The target was CcmA from Leptospiraceae, an integral membrane protein involved in cell shape determination.

Target sequence: MAAKESRRRGEATVFASGSAFKGNLQFARPLKIQGKYEGEIKGTDALEIGPQAKIQAHIEATHVVVFGHVTGNVVATEKVELRQGATLIGNIRAPKLEIDDGVIFEGQCEMKQNAQLEKAS

Starting nanobody, numbered sequentially along the chain: QVQLVESGGGSVQAGGSLRLSCAASGKTFSIKAMGWFRQAPGKEREGVAALLVLEGFTYYADSVKGRFTVSLDNAKNTVYLQMNSLKPEDTALYYCAAAGPNPYNPLKPELYDYWGQGTQVTVSA

Structure prediction before any mutation:
């Protein structure tokens, strides 16, 4: 059953669509947020923002994949993906940025990240 | 734990320029954003310009885009606001502010933890 599968913890922690949190979130394993969040989200793994999610946060992660709505700054050490239907209002810093058709992006993007990447280029 | 001191306010005719400074002292390594806010008599405090300290991103209210520039001198822990082409509508008490956590909206005053006392800017017609 779908609810049983999401409760048994697969590859990612999931904050379900009915959730709402405010504060400073840290994570070290893949995280998927399908609900509302306000504040800071800082992790050392991948973050997925689900299609129904509404996020007002400064975000740091290795990979950030956005299907829903984000207002805030996104700093990724590897990649940001804005998938079809996503809205991102704010600035992005990442080595790679992929933007699908139908995305609303309002902000600046800086595609240089850490000193190692800058030195190699 | 962080103290902010503004300077550079004053009176100027419309079309003129002013440069505001805000020196930060104390535990300044904890600051992630700095910004300028203003409040005219009878109005709510509003965001004018801000920047993220580590990322260097800048943010401007629509009413000041192209006229105002925010910048940071990290060596002096000082943020500046260069105000060009000033209008009477820019008359206000200008505040420097700093945020510990990165604000998701750097022009939103509710997200800032530390405030200066303000410096008056008066622009005459």
């Amino acid at each position: 059953m779908a609810a049983k599968e999401s409760r048994r913890r697969g590859e990612a922690t999931v904050f379900a669509s009915g959730s709402a949190f405010k504060g400073n979130l840290q994570f070290a394993r893949p995280l998927k947020i399908q609900g509302k969040y306000e504040g800071e989200i800082k992790g050392t793994d991948a973050l997925e923002i689900g299609p129904q999610a509404k996020i007002q946060a400064h975000i740091e992660a290795t990979h950030v994949v956005v299907f829903g709505h984000v207002t805030g700054n996104v700093v990724a050490t590897e990649k940001v993906e804005l998938r079809q239907g996503a809205t991102l209002i704010g600035n992005i810093r990442a080595p790679k940025l992929e933007i699908d058709d139908g995305v609303i992006f309002e902000g600046q993007c800086e595609m240089k990240q850490n000193a190692q990447l800058e030195k190699a280029s | 734990q962080v103290q902010l001191v503004e300077s550079g306010g004053g009176s100027v005719q419309a079309g003129g320029s002013l440069r505001l400074s805000c020196a930060a002292s104390g535990k300044t390594f904890s600051i992630k954003a700095m910004g300028w806010f203003r409040q005219a008599p009878g109005k709510e405090r509003e965001g004018v310009a801000a920047l993220l300290v580590l990322e260097g991103f800048t943010y401007y209210a629509d009413s000041v885009k192209g006229r105002f520039t925010v910048s940071l001198d990290n060596a002096k822990n000082t943020v500046y606001l260069q105000m060009n082409s000033l209008k009477p509508e820019d008359t206000a008490l200008y505040y420097c502010a700093a945020a510990g956590p990165n604000p998701y909206n750097p022009l939103k005053p509710e997200l800032y933890d530390y405030w200066g006392q303000g410096t008056q800017v008066t622009v005459s017609a």

All structures and binding outcomes were predicted by computation, and none was measured.

Step 1 made the swaps L54G and F57W in the binder's CDR2. Leu54 had no steady target contact, while Phe57 lay against target Asn91 and Arg93. The model rated the variant more likely to bind, and it became the incumbent. Trp57 kept both contacts, added target Asn73, Val75, Ile92 and Glu110, and hydrogen-bonded to that glutamate; Gly54 only grazed Arg93. Elsewhere, binder Pro101 reached target Asn24, and binder Tyr104 gained a hydrogen bond to target Glu38. The larger indole, with its NH donor, plausibly helped, although neither swap was tested alone.

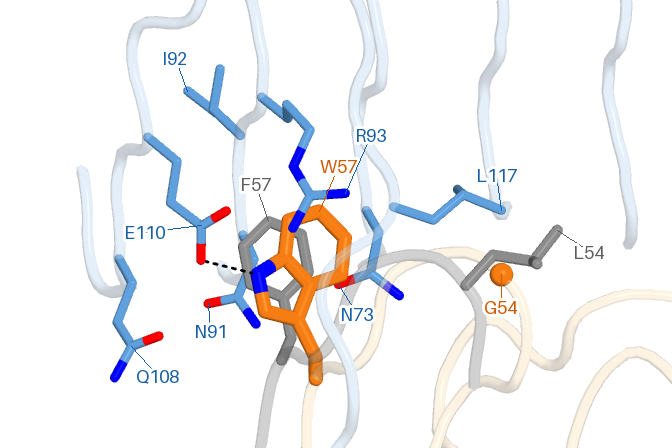
F57W and L54G, with old side chains in gray, new ones in orange and target residues, including Asn73, Asn91, Arg93 and Glu110, in blue. Here and below, any dashes link polar atoms that lie close in one sampled model; the discussion ignores those that don't recur across predictions.

Step 2 combined L52D, E55L and P101K. Binder Leu52 had brushed target His58 and Asn73, and Pro101 had rested on target Asn24 and Glu40. Binder Glu55 had sat near target Glu60, touched Val75, and hydrogen-bonded to His58 and, through the backbone, Arg93. Binding was predicted to be more likely, so all three swaps were carried forward. Asp52 hydrogen-bonded to Asn73, Leu55 kept the Val75 and Arg93 contacts, and Lys101 kept the proline's partners. Binder Asn102 traded one hydrogen bond to target Glu40 for one to Lys42. Relief of repulsion near Glu60 and the new polar contacts may both have contributed.

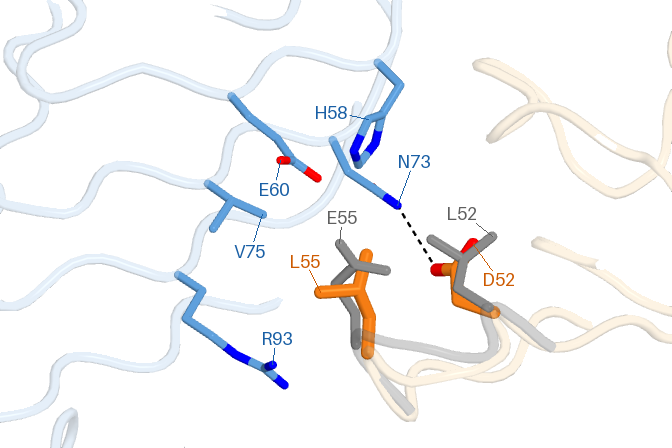
E55L and L52D beside target His58, Glu60, Asn73, Val75 and Arg93.

Step 3 tried D52T and Y104L. Binder Asp52 had bonded to target Asn73, while Tyr104 had bonded to target Glu38 and lain against it, Gln56, Ala57 and Thr71. This variant was far less likely to bind, by the model, and was dropped. No reliable pose emerged. Leucine lacks both the ring and the hydroxyl of tyrosine, a possible cause.

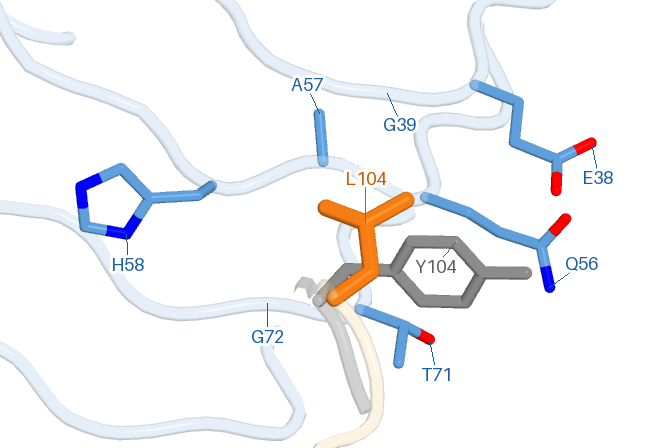
Y104L laid onto the incumbent's pose, near target Glu38, Gln56, Ala57 and Thr71.

Step 4 introduced D52H, W57F and K101P. On the target, the aspartate had engaged Asn73, the tryptophan the patch around Asn91, and the lysine Asn24 and Glu40. The predicted likelihood of binding fell sharply, and the incumbent stayed. His52 still bonded to Asn73, but Phe57 lost Asn73, Val75, Ile92 and the hydrogen bond to target Glu110. Pro101 touched only Asn24, and binder Asn102 switched a bond from target Lys42 back to Glu40. The smaller footprint at position 57 was a likely contributor.

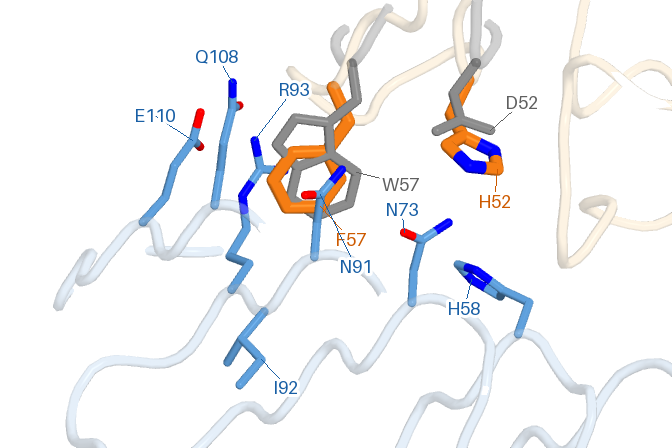
W57F and D52H with target His58, Asn73, Asn91, Arg93 and Glu110.

Step 5 paired L55Q with N102F. Binder Leu55 had contacted target Val75 and Arg93; Asn102 had touched target His58, with a hydrogen bond to Lys42 and a backbone bond to Glu40. The model judged binding far less likely, and neither swap was kept. The pose was uncertain, but a phenyl ring could not have supplied the polar interactions of an amide.

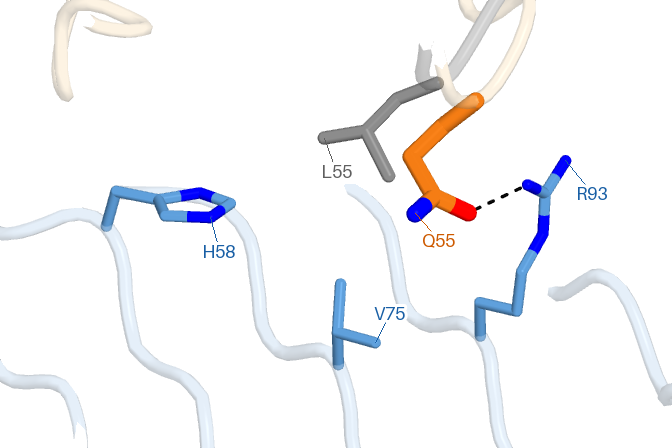
L55Q near target His58, Val75 and Arg93.

In step 6, L55F, Y59W and Y104H replaced the leucine beside target Val75, a tyrosine hydrogen-bonded to target Asn73, and the tyrosine at target Glu38. Computed to be much less likely to bind, the variant was set aside. It could not be placed with confidence. Extra bulk in CDR2 or the shorter ring at position 104 might have spoiled the fit.

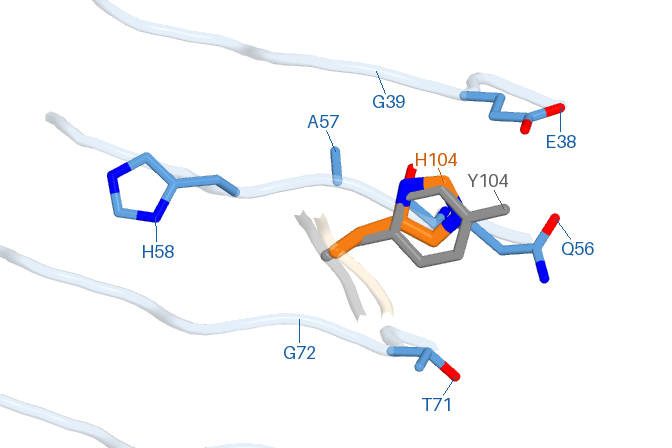
Y104H superimposed on the incumbent's pose, with target Glu38, Gln56 and Thr71.

Step 7 applied W57F and N102Y to the binder residues spanning the target's Asn91 patch and linking its Glu40, Lys42 and His58. Modelled binding became far less likely, leaving the incumbent in place. Phe57 again touched only target Asn91, Arg93 and Glu110, while Tyr102 kept the Glu40 and His58 contacts but lost the Lys42 bond. Binder Lys32 was no longer close to the like-charged target Lys42, but the lost interactions apparently outweighed any relief.

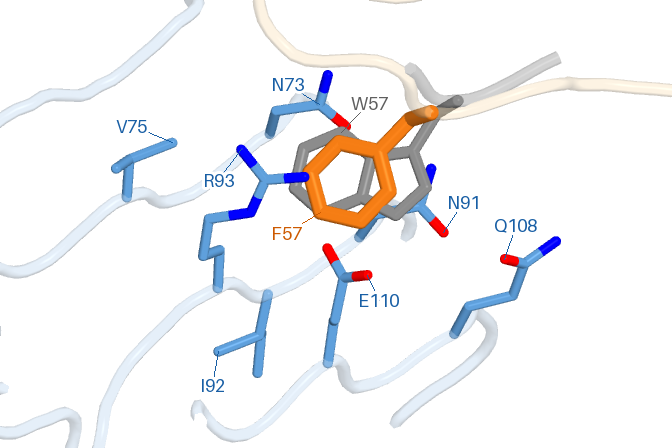
W57F among target Asn73, Val75, Asn91, Ile92, Arg93 and Glu110.

Step 8 comprised Y59S, K101H and Y104F, at positions that had touched target Asn73, Asn24 and Glu40, and the Glu38 patch, respectively. The variant was less likely to bind, by the model, and was not retained. Ser59 made no lasting contact, and His101 kept only Glu40. Phe104 still lay against target Glu38, Gln56 and Ala57, without the hydrogen bond or the Thr71 contact. Keeping a six-membered ring may explain why the decline was milder than with other swaps at position 104.

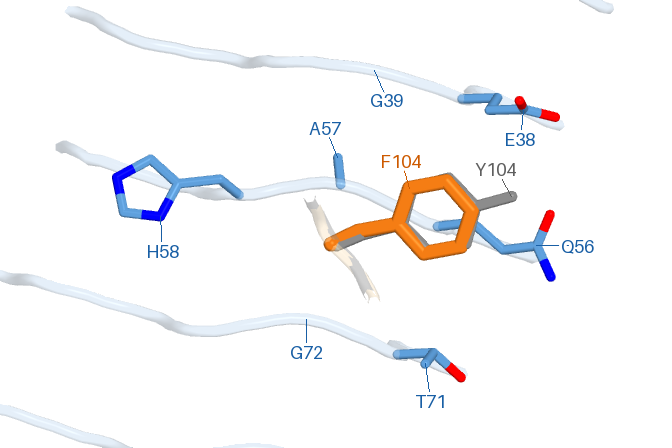
Y104F with target Glu38, Gln56, Ala57 and Thr71.

Step 9 made D52L and W57F, restoring two starting residues where the incumbent had bonded to target Asn73 and covered the Asn91 patch. The model found this combination far less likely to bind, and it was discarded. The pose shifted: Leu52 scarcely reached Asn73, and Phe57 touched only target Asn73, Asn91 and Arg93. Binder Tyr59 gained contact with Asn91 and Pro103 a backbone bond to Asn73, but Asn102 lost its bond to target Lys42. The new contacts seemingly could not replace those surrendered.

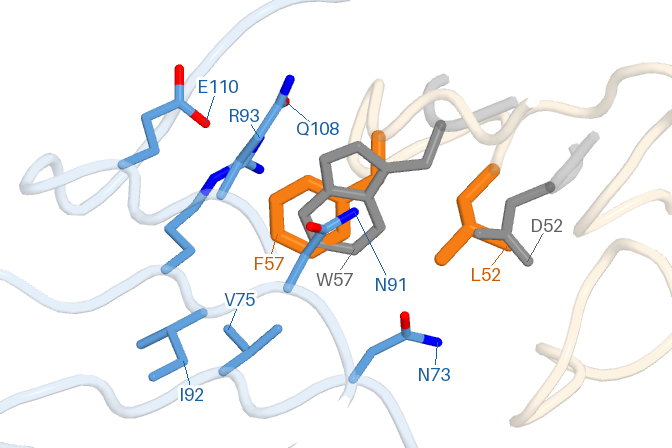
W57F and D52L beside target Asn73, Asn91, Arg93 and Glu110.

Step 10 tested F29S and L55D. Binder Phe29, in CDR1, had no steady target partner, whereas Leu55 had met target Val75 and Arg93. Binding was far less likely in the prediction, so the incumbent stood. No dependable pose was obtained. Aspartate may have restored repulsion near target Glu60, or losing Phe29 may have unsettled the binder's own loop.

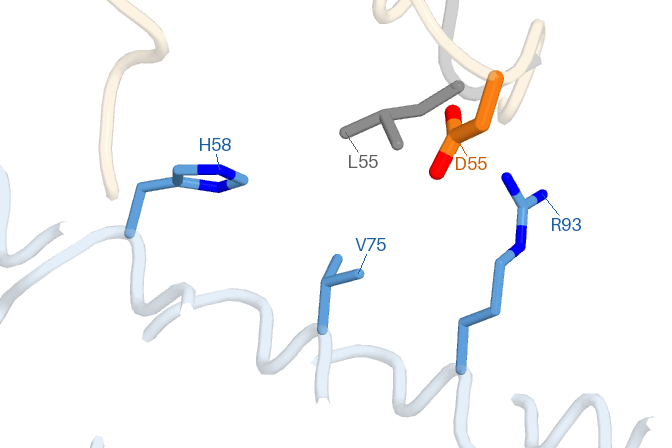
L55D laid onto the incumbent's pose, near target His58, Val75 and Arg93.

In step 11, K101N and Y104S changed the CDR3 residues resting on target Asn24 and Glu40 and on the Glu38 patch. The pair was rejected, with a much lower computed likelihood of binding. Its contacts could not be assigned, though serine was probably too small to cover the tyrosine's site.

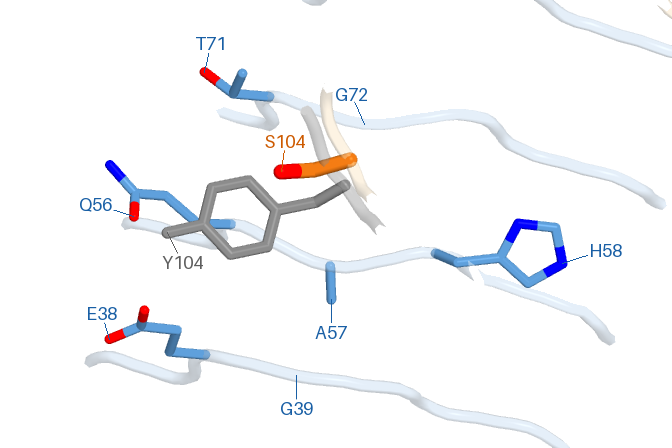
Y104S near target Glu38, Gln56, Ala57 and Thr71.

Step 12 brought L55P and Y104A, where the leucine had made a backbone bond to target Arg93 and the tyrosine a hydrogen bond to target Glu38. By the model, the variant was far less likely to bind than the incumbent, which remained. Its placement was unresolved. Proline restricts the backbone and lacks an amide hydrogen, while alanine removes the ring, so either could have been responsible.

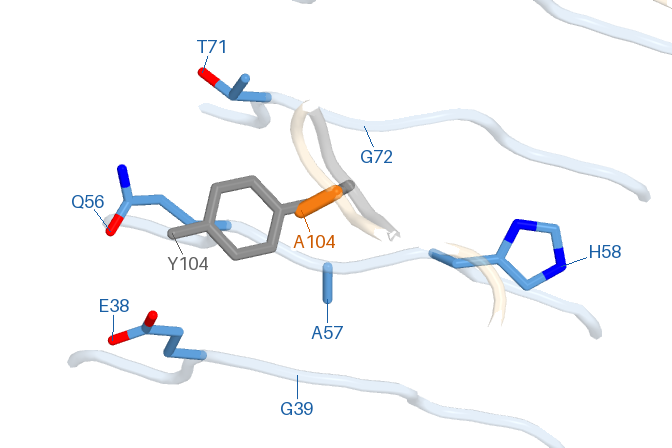
Y104A overlaid on the incumbent's pose, with target Glu38, Gln56 and Ala57.

Step 13 joined Y59L to K101Y. Binder Tyr59 had bonded to target Asn73, and Lys101 had lain along target Asn24 and Glu40. The predicted chance of binding dropped steeply, and both swaps were abandoned. Without a trustworthy pose, the missing hydroxyl at position 59 and crowding at position 101 remained only possible causes.

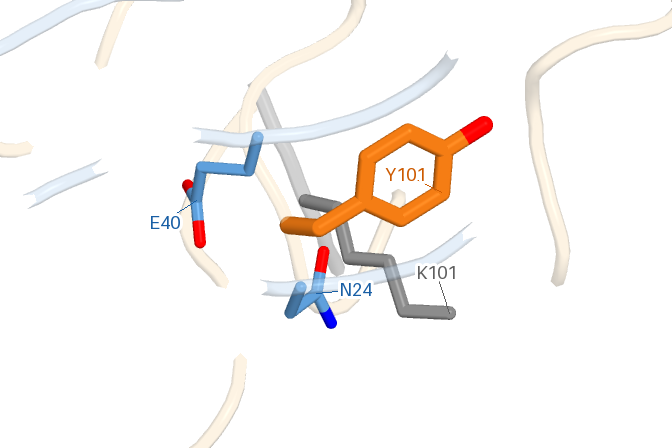
K101Y beside target Asn24 and Glu40.

Step 14 used N102D and Y104N, altering residues that had bonded to target Glu40 and Lys42 and to target Glu38. The model considered binding much less likely, and the incumbent was unchanged. No clear binding arrangement was found. A negative charge near Glu40 may have been unfavorable despite the nearby lysine, compounding the loss of the aromatic ring.

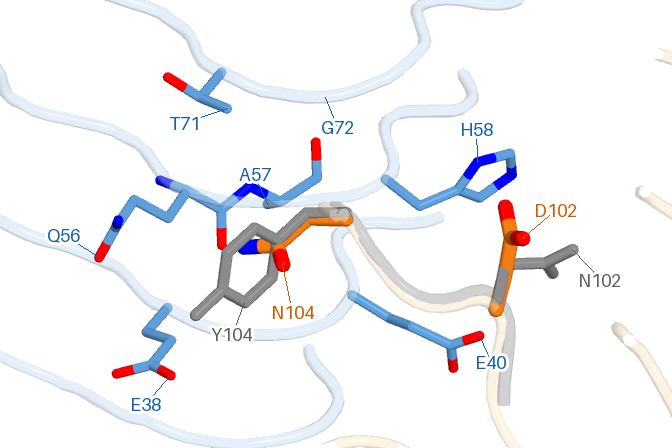
Y104N and N102D laid onto the incumbent's pose, with target Glu38, Glu40, Gln56 and His58.

Step 15 made E110S and L111Q in CDR3, where the binder's own Glu110 and Leu111 had no steady target contact. The variant was more likely to bind, by the model, and became the incumbent. Neither new residue engaged the target consistently, so direct contacts did not explain the gain.

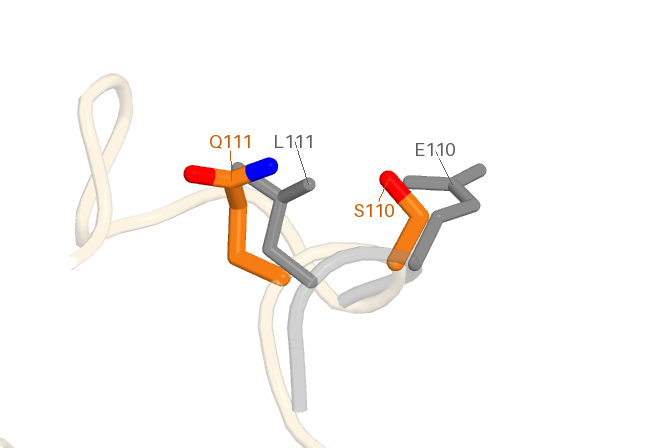
L111Q and E110S, with no target residue close enough to be drawn.

Step 16 combined L55Q and W57F. In this incumbent, binder Leu55 had made its backbone bond to target Arg93, and Trp57 had covered the Asn91 patch. Predicted binding was far less likely, and the swaps were not adopted. In a shifted pose, Gln55 kept the backbone bond, lay against target Val75 and Arg93, and added a hydrogen bond to Arg93. Phe57 lost target Asn73, Val75, Ile92 and the Glu110 hydrogen bond, which the glutamine apparently could not offset.

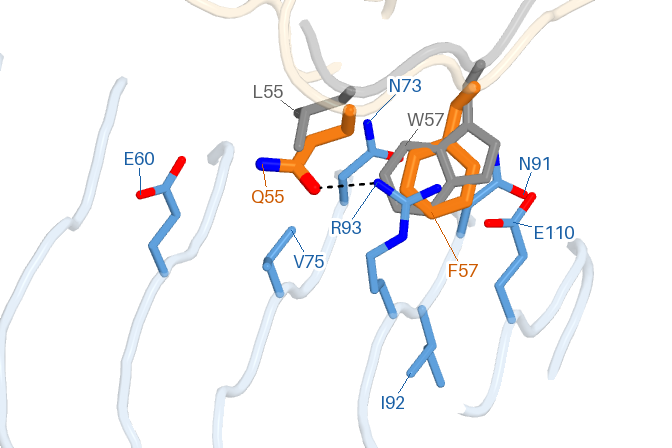
W57F and L55Q with target Glu60, Asn73, Val75, Arg93 and Glu110.

The best design was the incumbent from step 15, carrying L52D, L54G, E55L, F57W, P101K, E110S and L111Q. The model rated it far more likely to bind than the starting nanobody and was confident of its interface.

Final sequence: QVQLVESGGGSVQAGGSLRLSCAASGKTFSIKAMGWFRQAPGKEREGVAALDVGLGWTYYADSVKGRFTVSLDNAKNTVYLQMNSLKPEDTALYYCAAAGKNPYNPLKPSQYDYWGQGTQVTVSA

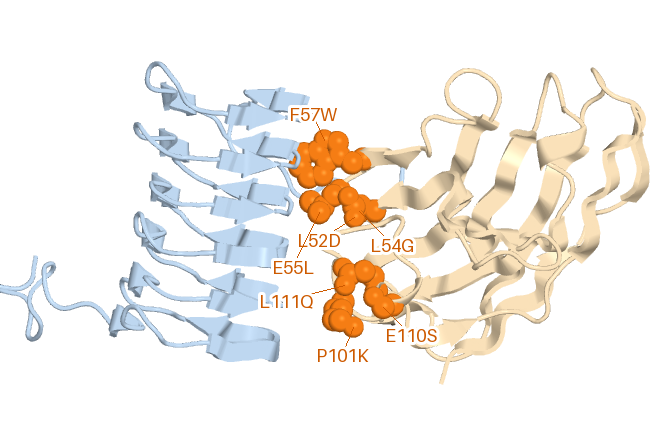
The final complex, with the target in pale blue, the binder in pale orange and side chains that differ from the start as orange spheres.

Overall, the predictions favored two aromatic anchors on the target's strands, although no swap was tested singly. Binder position 57 suited tryptophan, which covered target Asn73, Val75, Asn91, Ile92 and Arg93 and bonded to Glu110; every variant restoring phenylalanine fared far worse. Position 104 suited tyrosine, which lay on target Gln56, Ala57 and Thr71 and bonded to Glu38. Binder Tyr59 and Asn102 supplied hydrogen bonds to target Asn73 and to Glu40 and Lys42, respectively. Position 55 favored leucine, uncharged and able to keep the backbone bond to target Arg93.

Support for binder Asp52 and Lys101 was weaker: they arrived together with Leu55, and although the lysine still touched target Glu40 in the final design, the aspartate was no longer among its steady contacts. The predictions argued against shrinking either anchor, removing the hydrogen-bonding groups at binder positions 59 and 102, or placing acidic side chains near target Glu40 and Glu60.